A Helical Minibinder against the Molybdopterin Synthase Sulfur Carrier Subunit

The target is the molybdopterin synthase sulfur carrier subunit from Euteleostomi.

Target sequence: IVFLLQVCVLYFAKSVELTGVKEEKTVAVPTPISSHDLWKLLVQRHPRLCTLQDGVVLAVRQEYVPIGDQVLTLGDGDEVAVVPPLSGG

Starting binder sequence: DDEESSETDEKQARFLLRLLKRLQKQIKRYAKNGESPEKARILKRMYRQLKRIFRDVLREAKNQ

Here is the predicted structure of the unmutated complex.
Amino acid sequence: IVFLLQVCVLYFAKSVELTGVKEEKTVAVPTPISSHDLWKLLVQRHPRLCTLQDGVVLAVRQEYVPIGDQVLTLGDGDEVAVVPPLSGG
Amino acid sequence: DDEESSETDEKQARFLLRLLKRLQKQIKRYAKNGESPEKARILKRMYRQLKRIFRDVLREAKNQ
């Protein structure tokens, strides 16, 4: 059983350049969802994010979430962050 | 006249600050317990990277 919820997505550093925004306040996300599928959904929404794949950090409710098979239970208004790897640094 | 951008900057900063604090607590827990030095090293690297991003977000917020 899958529910569609609205979450707030925050973008940082390079991901702002790739999406053109710092924040999307109401992004519809099915839940429960794996962290891999959550990333895939964000890439479908903003295809240029695919360039970050190997170094990107996802955080949900201010906690780091490894991208993989981990299943997330999201609630309306939860905050999801896309934090790219730092280059050259 | 950039109220919405300022609110977003503050939200970004608050999110990163809380994420950094939680990572720091987990790093200290691993150090105290002597568990998984490799995981502690990975978290420390992530913490330093996020701290640099946090400084940039704070700088952008102050320029308003």
């Amino acid at each position: 059983i899958v529910f569609l919820l609205q979450v707030c997505v925050l973008y940082f550093a390079k991901s702002v350049e790739l999406t053109g925004v710092k924040e999307e306040k109401t992004v519809a996300v099915p839940t429960p969802i794996s962290s891999h599928d959550l990333w895939k959904l964000l890439v479908q929404r903003h295809p240029r994010l695919c360039t970050l794949q190997d170094g990107v950090v996802l955080a949900v409710r201010q906690e780091y979430v490894p991208i993989g098979d981990q299943v997330l239970t999201l609630g309306d208004g939860d905050e999801v962050a896309v934090v790219p790897p730092l280059s050259g640094g | 006249d950039d109220e919405e951008s300022s609110e977003t900057d503050e939200k970004q900063a608050r999110f990163l600050l809380r994420l950094l604090k939680r990572l720091q607590k987990q790093i200290k827990r691993y150090a105290k317990n002597g568990e998984s030095p490799e995981k502690a090293r990975i978290l420390k690297r992530m913490y330093r990277q996020l701290k640099r991003i946090f400084r940039d977000v704070l700088r952008e917020a102050k320029n308003q």

All structures and outcomes described here were computed, not measured.

1. L43F and Q49N / the target: favorable, by prediction. Both mutations lay on helix 2 of the binder. L43 had made no steady contact with the target, whereas F43 packed against target Y64. Q49 had rested on target L86; N49 kept that contact and added a side-chain hydrogen bond to the backbone of target P84. The new aromatic contact and the new hydrogen bond may both have helped, but the pair was not separated. Both mutations entered the template.

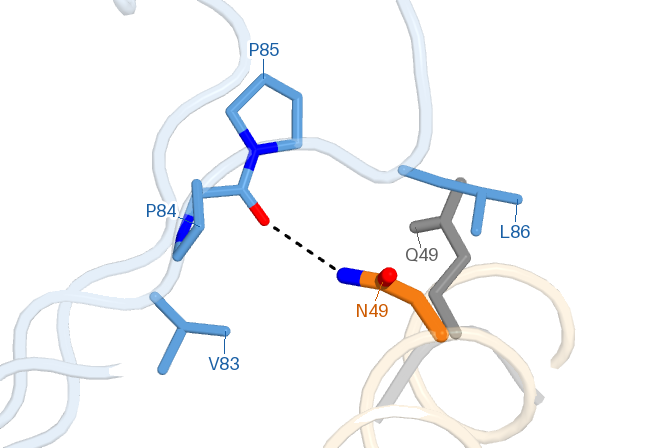
Q49N beside target V83, P84, P85 and L86, with the old side chain in gray, the new one in orange and the target's residues in blue. Throughout, dashed lines are the polar contacts of just the one model drawn; the description keeps to bonds found in a majority of the models.

2. Computationally, the binder carrying D9W, K11Y and F15Q bound far less favorably than the template. All three positions were on helix 1. In the template, D9 formed a salt bridge with target K22, K11 paired with target E23 and packed on target L10, and F15 lay against target L10, A59, Q62, E79 and A81. The candidate had no reliable predicted placement, so its new contacts cannot be described. Replacing the broad, nonpolar F15 with polar glutamine is a plausible cause, though not an isolated one. The template was unchanged.

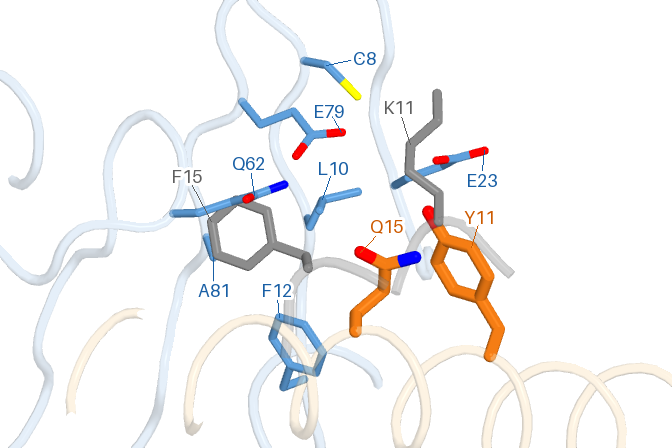
F15Q and K11Y, drawn with target C8, L10, F12, E23, Q62, E79 and A81.

3. The sequence containing K11L and F15M on helix 1 and E60M on helix 2 was predicted to bound the target much more loosely. K11L removed the charge that had paired with target E23, and F15M exchanged an aromatic ring for a flexible chain at the most widely connected position of the helix. E60 had only grazed target K22. Again no dependable pose emerged. Loss of the charge or of the ring could account for the result, but the three mutations came together. The template was retained.

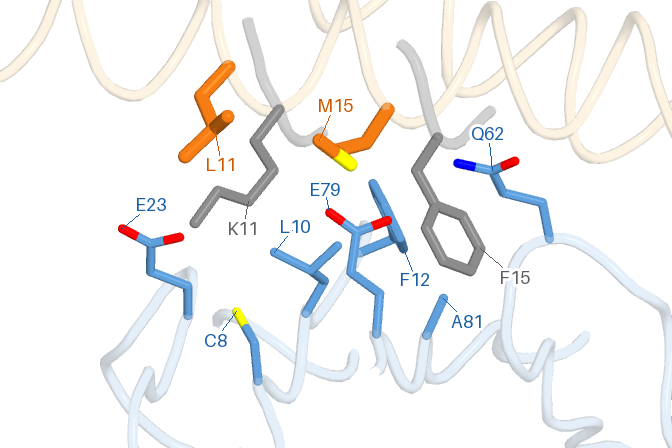
F15M and K11L, drawn with target C8, L10, F12, E23, Q62, E79 and A81.

4. With L16I on helix 1 and M46R on helix 2 installed, the binder was expected to prove an inferior one, by a plain margin. I16 still packed on target F12, as L16 had. M46 had touched target V57 and Y64; R46 kept only Y64. Nearby, binder L23 gained a contact with target Y64 and N49 a hydrogen bond to the backbone of target L86, while F43 lost Y64 and L50 lost target V83. A charged arginine probably suits the nonpolar V57 poorly. The template stood.

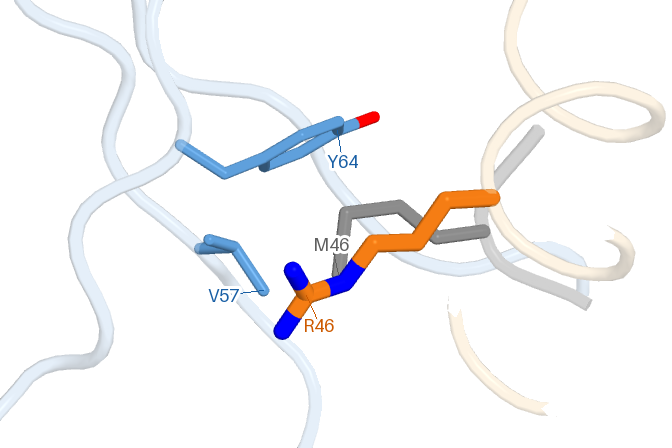
M46R beside target V57 and Y64.

5. The F15W, R18Y and R22E variant of the binder was predicted to lose a great deal of affinity. All three mutations were on helix 1. F15 had its broad set of contacts described above, R18 packed on target Q62, and R22 packed on target Q62 and E63 while forming a salt bridge with E63. No trustworthy pose was obtained. R22E set a negative charge where the template had faced a negative residue, so repulsion is a likely contributor; the larger ring of W15 may be another. The template was not altered.

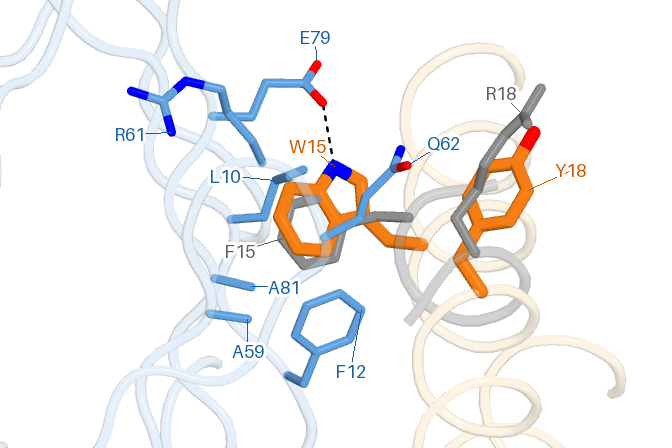
F15W and R18Y, drawn with target L10, F12, A59, R61, Q62, E79 and A81.

6. Considered next is the binder carrying L19F and Q26R on helix 1 and I42F on helix 2, which was predicted to outperform the template. F19 kept all the contacts of L19, with target A59, Q62, E63 and Y64. R26 formed a salt bridge with target E63, where Q26 had made no steady contact, and F42 newly packed on target Y64. F15 also reached target F12. The added charge pair and aromatic contact offer a reasonable explanation, shared among the mutations. All three were carried forward.

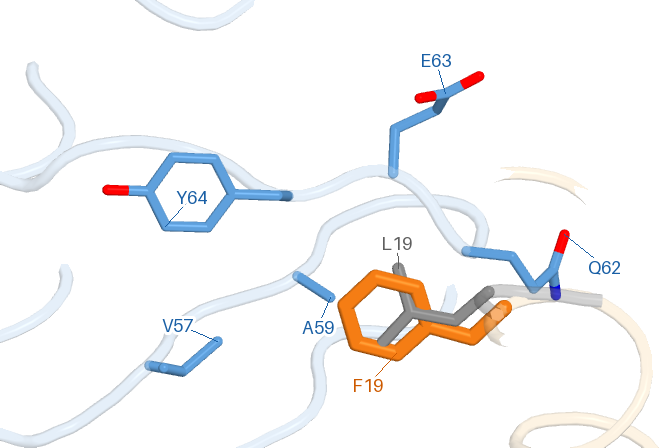
L19F beside target V57, A59, Q62, E63 and Y64.

7. D9E, F15R and L16I / the target: strongly unfavorable, by prediction. All three lay on helix 1. D9 had bridged to target K22, L16 had packed on target F12, and F15 had rested on target L10, F12, A59, Q62, E79 and A81. The model gave no reliable pose. D9E preserved the charge and L16I the nonpolar character, so the likeliest source of the loss is F15R, which put a positive charge in a largely nonpolar setting. The template remained as it was.

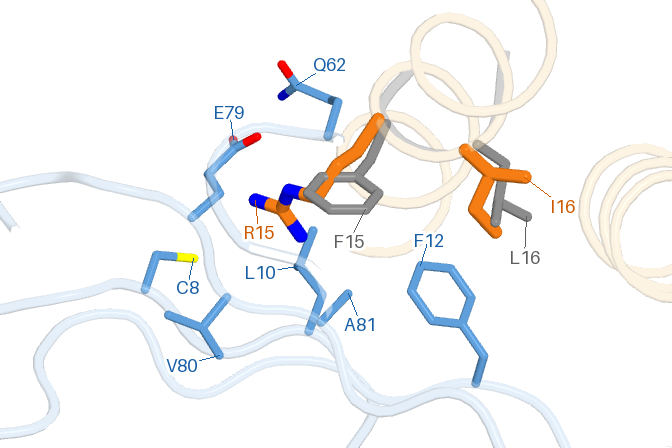
F15R and L16I, with the variant laid onto the earlier design's pose, near target C8, L10, F12, Q62, E79, V80 and A81.

8. Computationally, the binder carrying T8V on helix 1 and R45S and F54R on helix 2 bound comparably to the template. T8 had packed on target K22 and E23 and hydrogen-bonded to E23; V8 kept the packing but, lacking a polar group, lost the hydrogen bond. Positions 45 and 54 made no substantial contact before or after. Salt bridges from E4 to target K25 and from E60 to target K22 also disappeared. The contacts do not explain why these losses carried no predicted cost. The mutations were not adopted.

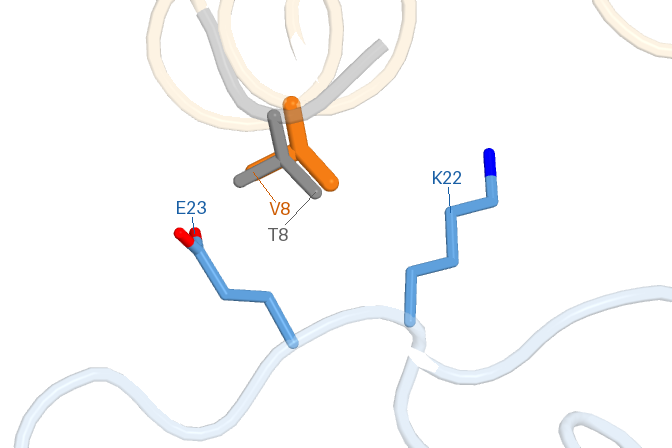
T8V beside target K22 and E23.

9. The sequence containing R22K on helix 1 and R45S on helix 2 was predicted to bind the target with essentially unchanged tightness. K22 of the binder still packed on target Q62 and E63. It gave up the salt bridge with E63 but hydrogen-bonded to the backbone of target R61. R45 had only grazed target G89, and S45 made no steady contact; the bridge from E60 to target K22 was lost. One polar contact may have offset another. The template was kept.

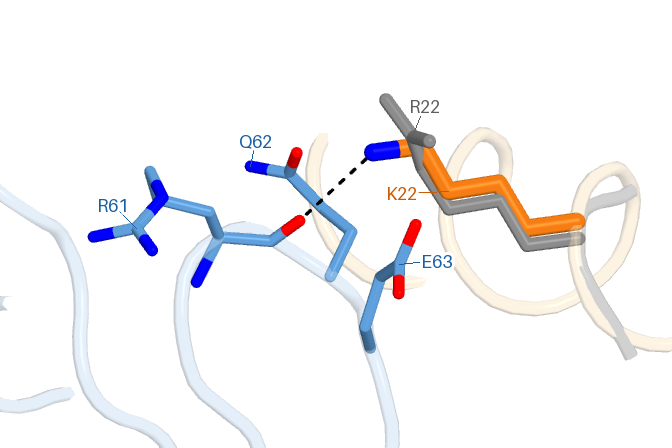
R22K beside target R61, Q62 and E63.

10. With K11F, F15V and R26M installed, all on helix 1, the binder was expected to prove a far inferior one. K11 had paired with target E23 and packed on target L10, R26 had bridged to target E63, and F15 had its wide nonpolar contacts. The candidate lacked a dependable pose. Two positive charges facing acidic target residues were removed, and valine is much smaller than phenylalanine; either change could underlie the loss. The template was unaffected.

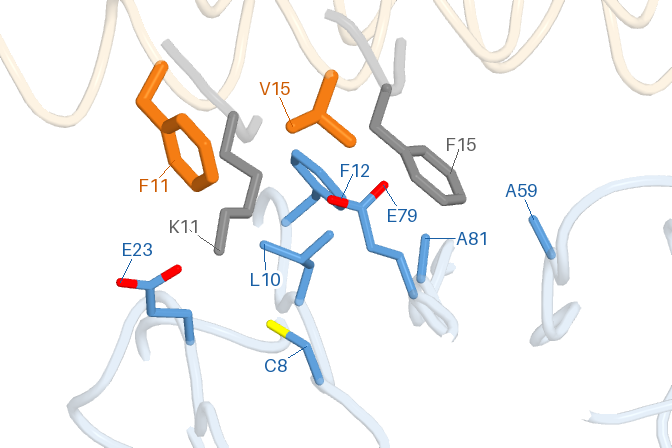
F15V and K11F, drawn with target C8, L10, F12, E23, A59, E79 and A81.

11. The D2R and S5L variant of the binder was predicted to keep its affinity, with no clear change. Both positions were near the start of helix 1, and neither made steady contact with the target before or after mutation. The salt bridge from E4 to target K25 was lost. Mutations that do not reach the target would be expected to matter little. Neither was carried forward.

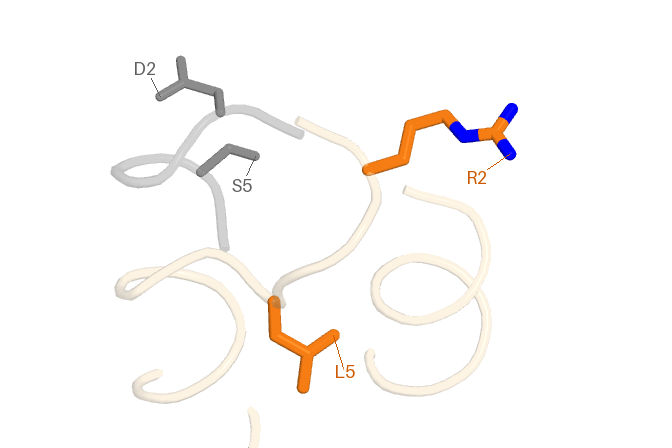
D2R and S5L, with the old binder laid onto the new pose and no target residue close enough to be drawn.

12. The next candidate carried F19L and R22H on helix 1 and F43M on helix 2, and was predicted to underperform the template by a large margin. L19 held target Q62 and Y64 but lost A59 and E63. H22 kept only Q62, without the salt bridge to E63, and M43 lost target Y64. F42 also left Y64, and F15 left Q62. New contacts from K11 to target E79, and from L23 and L50 to Y64, did not compensate. The loss of aromatic rings around Y64 probably contributed. The template stayed in place.

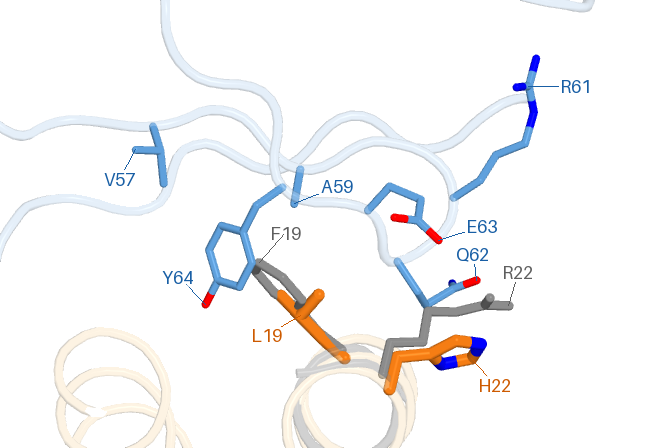
F19L and R22H, drawn with target V57, A59, R61, Q62, E63 and Y64.

13. D9L and L50V / the target: favorable, by prediction. On helix 1, D9 had formed a salt bridge with target K22; L9 packed on the same residue instead. On helix 2, L50 had packed on target V83, whereas V50 hardly reached it. Leucine can rest against the carbon chain of a lysine, which may make up for the lost charge pair, but the benefit cannot be assigned to either mutation alone. Both entered the template.

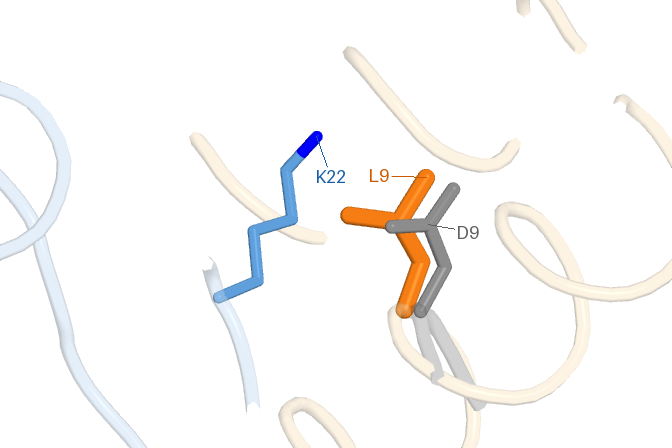
D9L beside target K22.

14. Computationally, the binder carrying S5L on helix 1 and A40I and M46L on helix 2 bound more favorably than the template. L5 now packed on target K22, where S5 had made no steady contact. L46 retained the contacts of M46 with target V57 and Y64, and position 40 touched nothing on the target in either form. Q12 gained a hydrogen bond to the backbone of target K22. The added nonpolar contact at position 5 is a plausible, unisolated reason. All three mutations were carried forward.

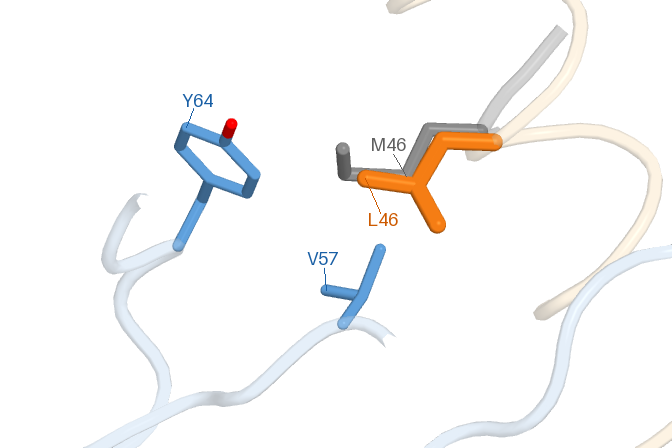
M46L beside target V57 and Y64.

15. The sequence containing L5E and F15I on helix 1 and V57H on helix 2 was predicted to bind the target more loosely, by a plain margin. E5 exchanged packing on target K22 for a salt bridge with it. I15 lost target A59 and A81 while reaching F12, and H57 lost the contact that binder V57 had made with target F12. R14 gained a salt bridge with target E79. Reduced nonpolar contact seems to have outweighed the new charge pairs. The template was retained.

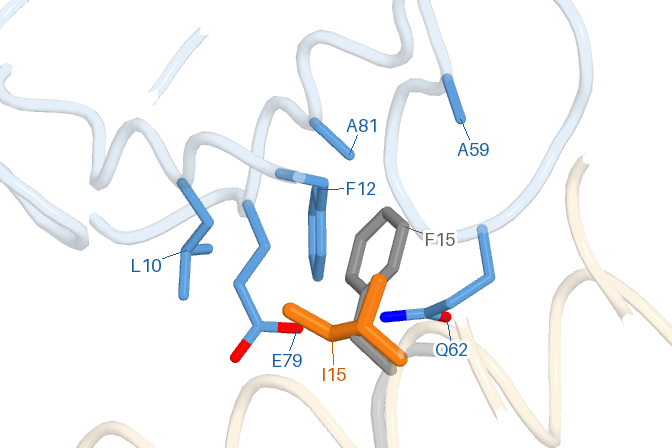
F15I beside target L10, F12, A59, Q62, E79 and A81.

16. With T8Y on helix 1 and F42L and F43L on helix 2 installed, the binder was expected to prove a far inferior one. Y8 kept target E23 but lost K22 and the hydrogen bond to E23. L42 scarcely met target Y64, though L43 still packed on it. Elsewhere, E4 lost its bridge to target K25, L9 its contact with K22, and K11 its contact with L10, despite new polar contacts from K11 to target E79 and from R26 to the backbone of Y64. The bulk of Y8 may have disturbed its surroundings. The template did not change.

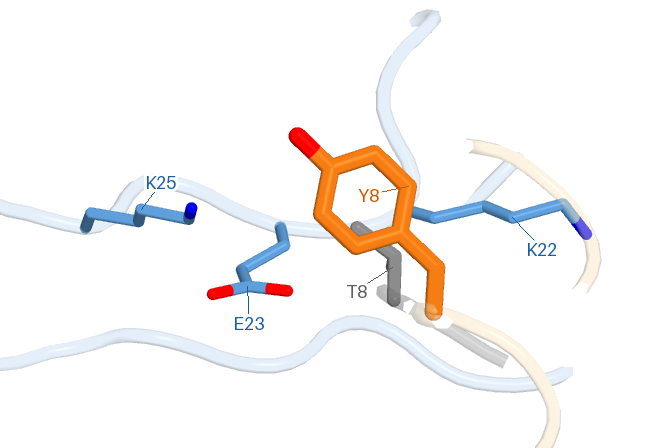
T8Y beside target K22, E23 and K25.

17. The R22K and N49W variant of the binder was predicted to keep its affinity, with no clear difference. On helix 1, K22 of the binder again exchanged the salt bridge with target E63 for a hydrogen bond to the backbone of R61, while still packing on Q62 and E63. On helix 2, W49 preserved both the hydrogen bond to the backbone of target P84 and the packing on L86. F15 gained target F12, and R52 lost L86. The largely conserved contacts fit the unchanged prediction. The mutations were not adopted.

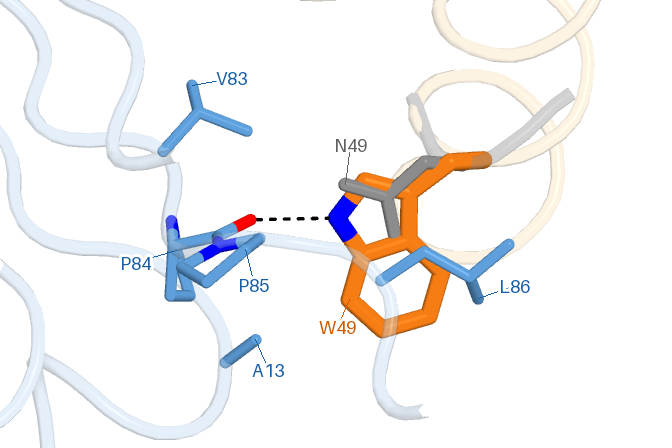
N49W beside target A13, V83, P84, P85 and L86.

The best design overall was therefore the template established by candidate 14, predicted to bind far better than the starting sequence.

Final binder sequence: DDEELSETLEKQARFLLRFLKRLQKRIKRYAKNGESPEKIRFFKRLYRNVKRIFRDVLREAKNQ

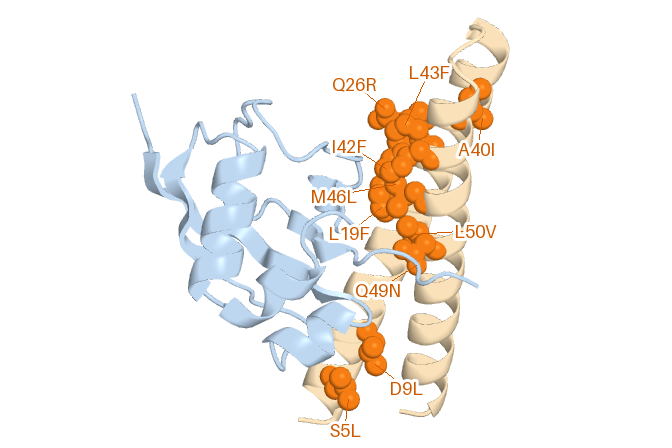
The whole final complex, with the target in pale blue, the binder in pale orange and the side chains that differ from the start as orange spheres.

What this target wants from a binder, so far as the predictions show, is a nonpolar center with charges matched around it. Position 15 carries the center, against target L10, A59, Q62, E79 and A81. Phenylalanine was favored there: every candidate with glutamine, methionine, tryptophan, arginine, valine or isoleucine ranked lower, though always alongside other mutations. Leucine at 16 and valine at 57 complete the contact with target F12, with less certain individual value.

Around target Y64, the predictions favor phenylalanine at 19, 42 and 43 and a nonpolar leucine or methionine at 46. Candidates that trimmed the aromatic residues, or placed arginine at 46, fared worse, but never as single mutations.

Charge should oppose charge. Target E63 suits a positive residue at 22, where arginine and lysine appeared interchangeable; glutamate and histidine occurred only in much poorer candidates. Arginine at 26 and lysine at 11 likewise face acidic residues, although lysine 11 was never tested apart from changes at 15. Near target K22, leucine at 5 and 9 accompanied gains, so a salt bridge there is not essential.

Some positions are forgiving. Threonine or valine served at 8, while tyrosine appeared in a far weaker candidate; asparagine or tryptophan served at 49. The predictions advise against polar or charged residues at 15, negative charge facing E63, and loss of the aromatic residues around Y64.